# Mutations in a minibinder against Mediator subunit 31

The target was Mediator of RNA polymerase II transcription subunit 31.

Target sequence: MMAGKVLPETEEQNKIRFQVELEFVQCLANPNYIHFLAQRGYLKEQTFVNYLRYLQYWREPEYARYLKYPMCLHFLELLQHEHFRRECVSAQVSNH

Starting minibinder: DEIIKILFELLKKSDDEQFFLALISILLAISLKEYGEEYGDEVAKEMAKRYYRLAKKYLKEIYEKKKDKDDEDKEIIEKLYKFIKN

Modelled complex:
Amino acid sequence: MMAGKVLPETEEQNKIRFQVELEFVQCLANPNYIHFLAQRGYLKEQTFVNYLRYLQYWREPEYARYLKYPMCLHFLELLQHEHFRRECVSAQVSNH
Amino acid sequence: DEIIKILFELLKKSDDEQFFLALISILLAISLKEYGEEYGDEVAKEMAKRYYRLAKKYLKEIYEKKKDKDDEDKEIIEKLYKFIKN
Repeated sequence: MMAGKVLPETEEQNKIRFQVELEFVQCLANPNYIHFLAQRGYLKEQTFVNYLRYLQYWREPEYARYLKYPMCLHFLELLQHEHFRRECVSAQVSNH
Repeated sequence: DEIIKILFELLKKSDDEQFFLALISILLAISLKEYGEEYGDEVAKEMAKRYYRLAKKYLKEIYEKKKDKDDEDKEIIEKLYKFIKN
């Protein structure tokens, strides 16, 4: 569905997509936001999970160098696992 | 809640990567706006505005490409555009 390869979009649209995804992937460094997404049912939707899998291209060195909050990659990896996604729904930010 | 369900249903049937990106941008904008309002996070609210603007741009371009095709996507695109209008 989605890939980091050539898309049927203009060069400007590709640049905008890059910037949007850069900002979003870094939101995943915020555990409160991840918990919020889980509470609202985003993490149980397979299409959203597929998008998170697609975002793993930010792990490649040529993309990772743009990350101000590289901790987002740790959470992105955890989000690939269904057991973690389930824990985010039932666990709260204050779950100690 | 109803709009989020509709957006996920549209994502499941989306074959157009540009339409998919528009839908994702709307979902991200909704999540960031609601998160920002609930947590008092002004940065999240500003990010939501940028994602709404991006979604609006994608939808406008998709609508122009699809105006000669008479299918359900055209009406749905118009409804989405009205929803994200500032």

No binding was measured; all structures and effects described here were computed.

## Binder helix 2 and its neighbors

Step 1, L27F/S31R/L54D, was expected to reduce affinity greatly. In the starting binder, L27 and S31 lay against target Y42, S31 also touched and hydrogen-bonded to target Y33, and L54 covered target I16 and V20. No reliable complex emerged; added bulk or a misplaced charge could have been responsible.

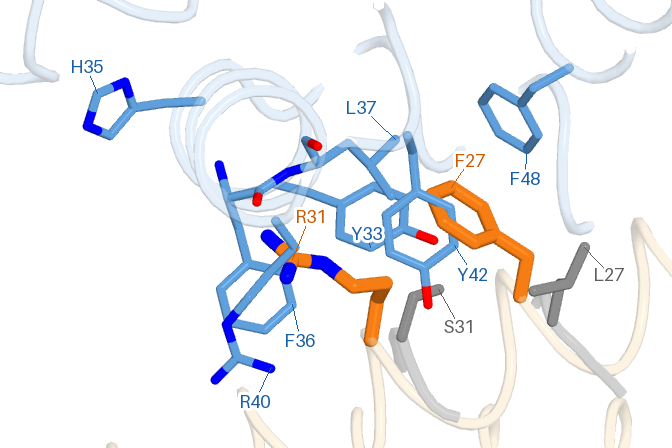
S31R and L27F overlaid on the earlier pose near target Y33, F36 and Y42, with old side chains gray, new ones orange and target residues blue. These views use one predicted model apiece and draw its polar contacts as dashes; only those that persist from model to model count as bonds in the text.

In step 2, S31A left predicted affinity essentially unchanged and was not retained. Alanine kept the contact with target Y42 but lost those with Y33, suggesting that the serine hydroxyl was dispensable.

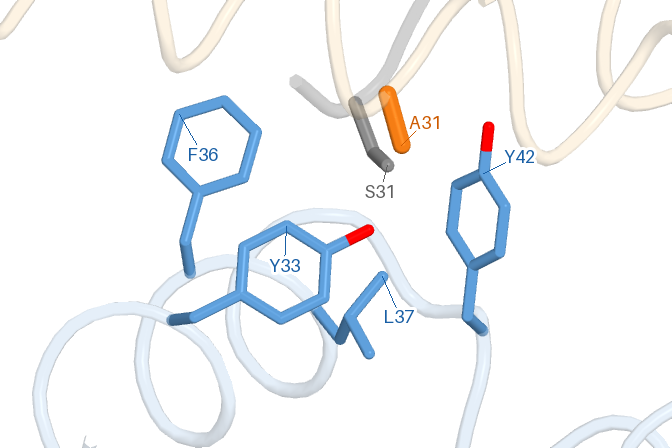
S31A with target Y33, F36, L37 and Y42.

L21R, in step 3, was expected to enhance affinity and entered the working design. Like leucine, the arginine rested against target R17, but it brought like charges together, and binder S31 lost its packing against target Y33. These contacts did not explain the gain.

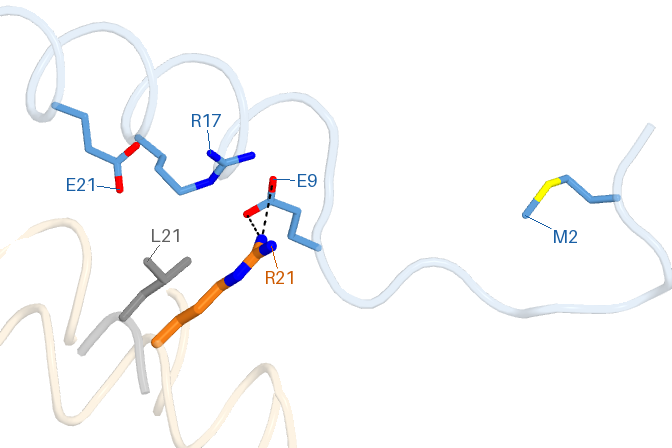
L21R with target M2, E9, R17 and E21.

A large reduction in affinity was expected from step 4, L11Y/R21W/S31L. Binder L11, R21 and S31 had contacted target T47, R17 and Y33/Y42, respectively. All the replacements were bulky, so crowding was plausible, but the complex could not be modelled reliably and no single mutation could be blamed.

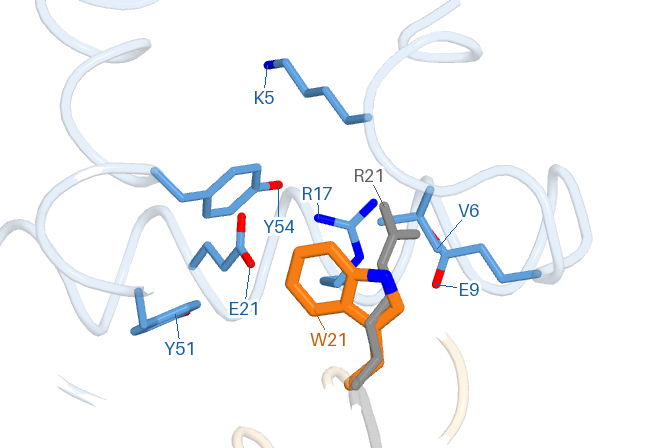
R21W with target residues including E9, R17, E21 and Y51.

Step 5 introduced I24N, which was expected to reduce affinity sharply. Asparagine still touched target Y51, as isoleucine had on helix 2. A polar amide was probably a poor substitute for a hydrocarbon beside this aromatic ring.

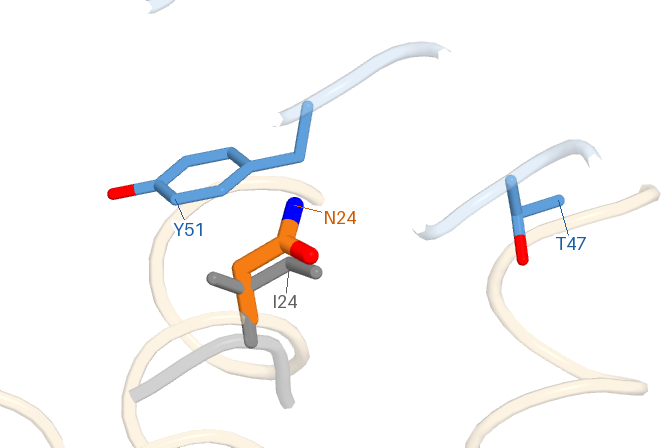
I24N with target T47 and Y51.

## Binder helix 3 and the adjoining end of helix 2

For step 6, Y35K/M47L/R50Q, affinity was expected to fall steeply. Binder Y35 had hydrogen-bonded to target N30 and lain against N32, Y33 and F36. Binder M47 had touched target E23, F24 and C27, while binder R50 formed a salt bridge with E23. No dependable pose remained, possibly because both the aromatic ring and the charge pair were removed.

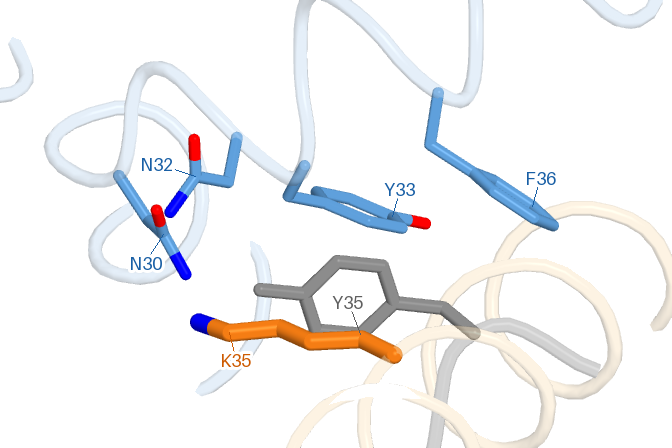
Y35K overlaid on the earlier pose, with target N30, N32, Y33 and F36.

In step 7, L54Q alone was expected to reduce affinity substantially. The leucine on helix 3 had contacted target I16 and R17; glutamine lay against I16 and V20, and binder K57 lost its salt bridge with target E12. This largely nonpolar patch appeared to prefer a hydrophobic partner, consistent with the result for the variant containing L54D.

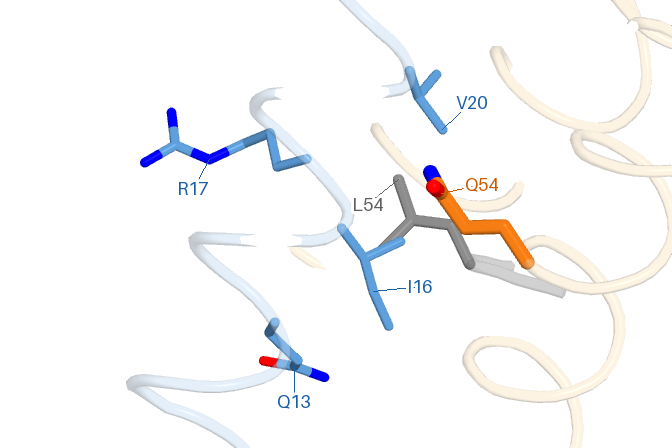
L54Q with target Q13, I16, R17 and V20.

Y39V/L54E/K57Y, in step 8, was also expected to reduce affinity greatly. Binder Y39 had touched target N32, and binder K57 had paired with target E12 and lain against I16. The variant had no trustworthy pose. A carboxylate at position 54 probably suited the nonpolar patch poorly, although its effect was not isolated.

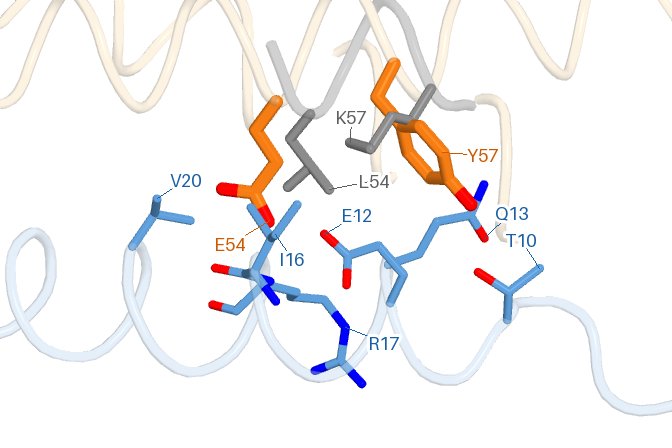
L54E and K57Y overlaid on the earlier pose, with target E12, Q13, I16, R17 and V20.

## Contacts along binder helices 1 to 3

Step 9, E17M, was expected to reduce affinity. At the start of binder helix 2, glutamate had touched target P8, whereas methionine reached target M2. Binder K57 lost its contacts with target E12 and I16, and binder Y58 its hydrogen bond to target E9, suggesting that the cost arose partly on helix 3.

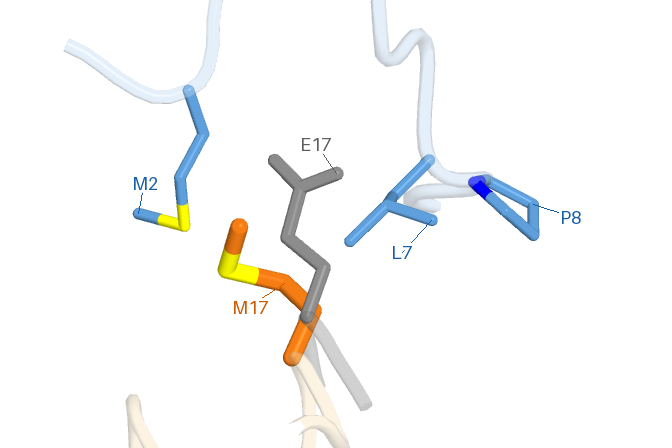
E17M with target M2, L7 and P8.

A marked reduction in affinity was expected for Y35V in step 10. No reliable complex was obtained. Valine had neither the hydroxyl to bond with target N30 nor the broad ring to cover N32, Y33 and F36, so the tyrosine probably served as an anchor.

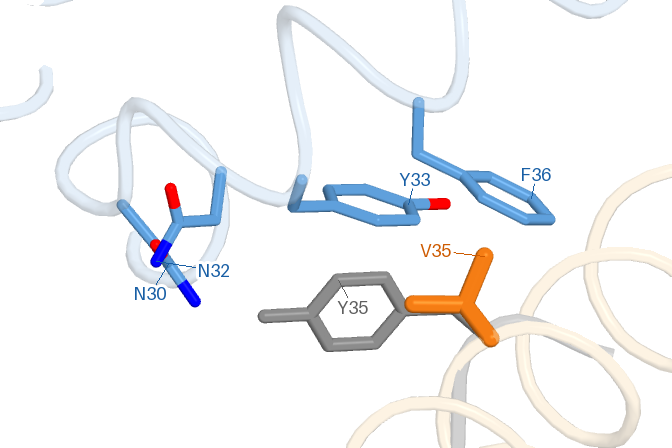
Y35V overlaid on the earlier pose, with target N30, N32, Y33 and F36.

R50A, in step 11, was expected to reduce affinity severely. The arginine had lain against target V20 and paired with E23, and without it the binder could not be placed with confidence. Its length and positive charge probably both suited this site.

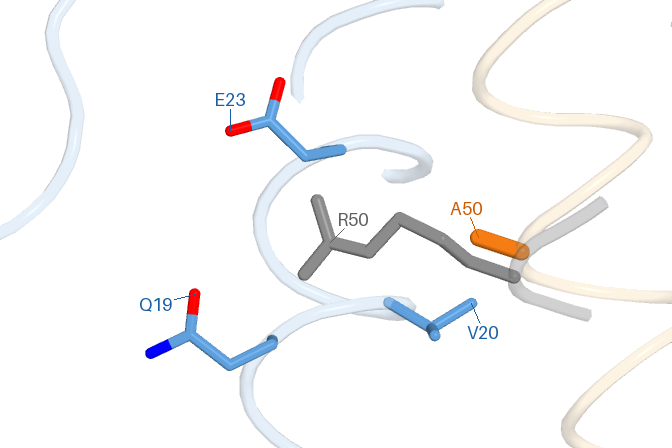
R50A with target Q19, V20 and E23.

In step 12, L28P was expected to reduce affinity. Leucine had contacted target F24, F48 and Y51; proline kept F24 and Y51. Despite new contacts from binder L27 and E34, binder F8 lost its packing against target Y42 and F48. Proline lacks a backbone amide hydrogen and may have distorted helix 2.

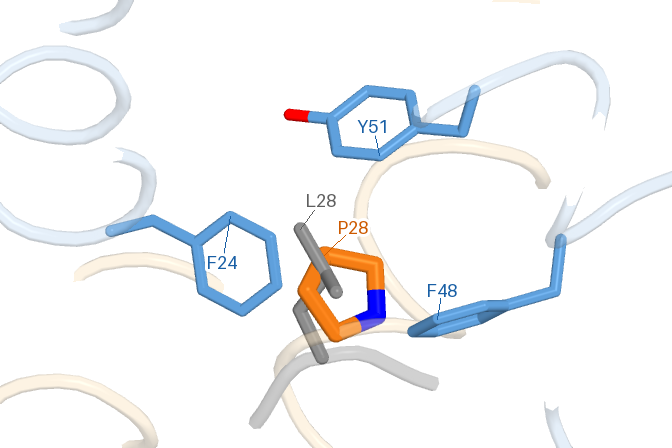
L28P with target F24, F48 and Y51.

Reduced affinity was also expected from L11S in step 13. Leucine on helix 1 had rested against target T47, whereas serine made no persistent target contact and was probably too short to do so. Binder F20 touched T47 instead, and binder Y58 lost its hydrogen bond to target E9.

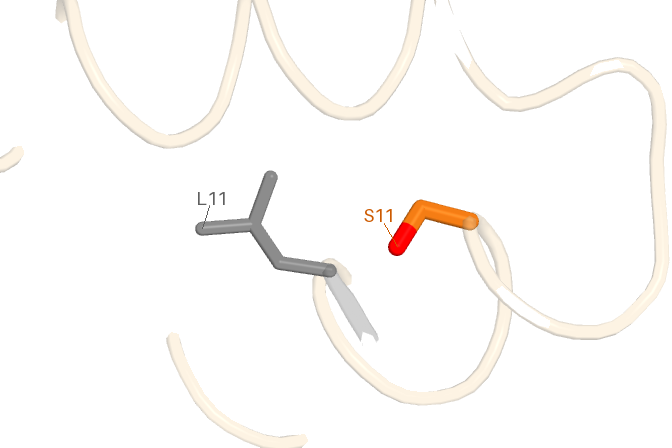
L11S, with the old binder overlaid on the new pose and no target residue near enough to be drawn.

## The binder loop after helix 3

Step 14, K69L, was expected to enhance affinity and was added to the working design. Neither side chain contacted the target consistently. Elsewhere, the binder S31 backbone gained a hydrogen bond to target Y42, and binder K65 reached target L7. The benefit may have been indirect, through the conformation of the loop.

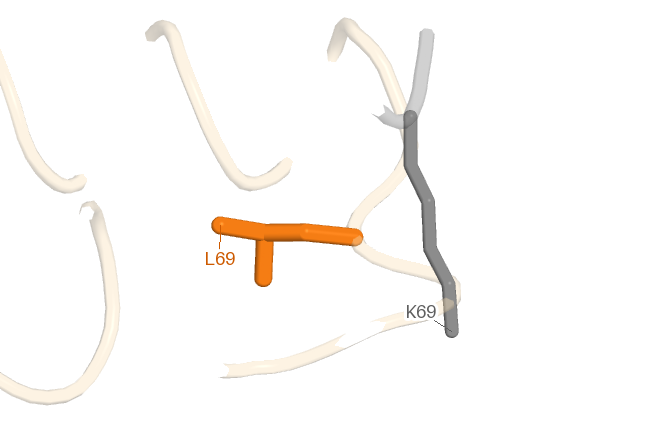
K69L, with the old binder overlaid on the new pose and no target residue within drawing range.

No appreciable change in affinity was expected from K67Q in step 15, and it was not kept. Neither lysine nor glutamine engaged the target steadily. The backbone hydrogen bond from binder S31 to target Y42 disappeared, suggesting that this bond alone contributed little.

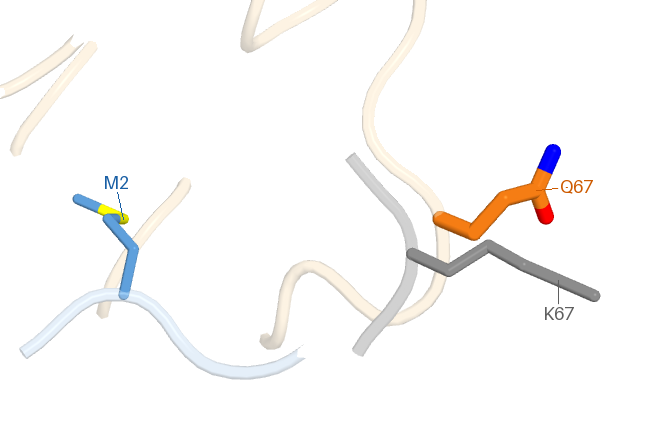
K67Q with target M2.

## The target's aromatic patch and N-terminal segment

In step 16, Q18N/L28S/Y51S was expected to enhance affinity, and all three mutations joined the working design. Binder N18 kept the hydrogen bond to the target L7 backbone but lost that to P8. Binder S28 touched F24 alone among the target's aromatic residues. Binder Y51 had contacted target V20 and F24, whereas S51 only grazed V20. Meanwhile, binder D15 gained a hydrogen bond to the target M2 backbone, and binder S31 and R50 gained packing against target Y33 and E23, respectively. Smaller side chains may have let the helices settle differently, but no mutation could be credited individually.

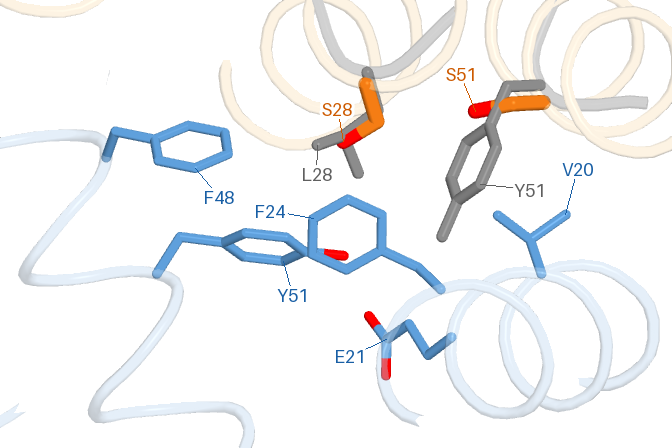
L28S and Y51S with target V20, E21, F24, F48 and Y51.

Step 17, I24N/Y58V/D70S, was expected to reduce affinity greatly. Binder N24 kept contact with target Y51 but not F48. Binder V58 still touched target Q13 but lost the tyrosine's hydrogen bond to E9, and binder loop position 70 made no lasting contact before or after. I24N had been costly alone and probably contributed again.

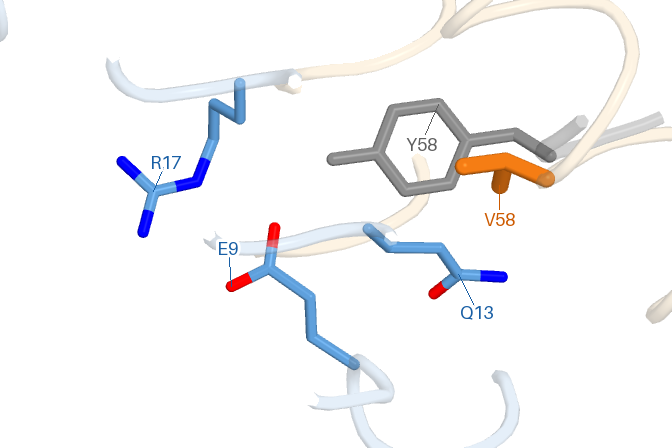
Y58V with target E9, Q13 and R17.

## Interface preferences

The best design came from step 16 and carried Q18N/L21R/L28S/Y51S/K69L. Its interface was modelled with confidence, and its affinity was expected to be much higher than that of the starting binder.

Final sequence: DEIIKILFELLKKSDDENFFRALISILSAISLKEYGEEYGDEVAKEMAKRSYRLAKKYLKEIYEKKKDLDDEDKEIIEKLYKFIKN

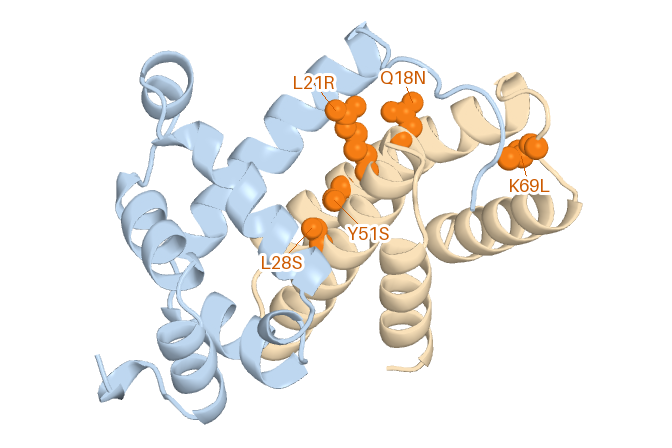
The final complex, with the target pale blue, the binder pale orange and side chains that differ from the start as orange spheres.

The predictions favored hydrophobic binder side chains at position 24 against target F48 and Y51, at 54 against target I16 and V20, and at 11 against target T47. They also favored binder Y35 across target N30, N32, Y33 and F36, and binder R50 opposite target E23. Arginine was preferred to leucine at binder position 21 and formed a salt bridge with target E9 in the final model. Leucine was preferred to lysine at binder position 69, which by then touched target M2.

Small residues suited binder position 31, and serines at 28 and 51 were favored in combination with N18. The predictions argued against polar replacements at binder positions 11, 24 and 54, truncation of Y35 or R50, methionine at 17 and proline at 28.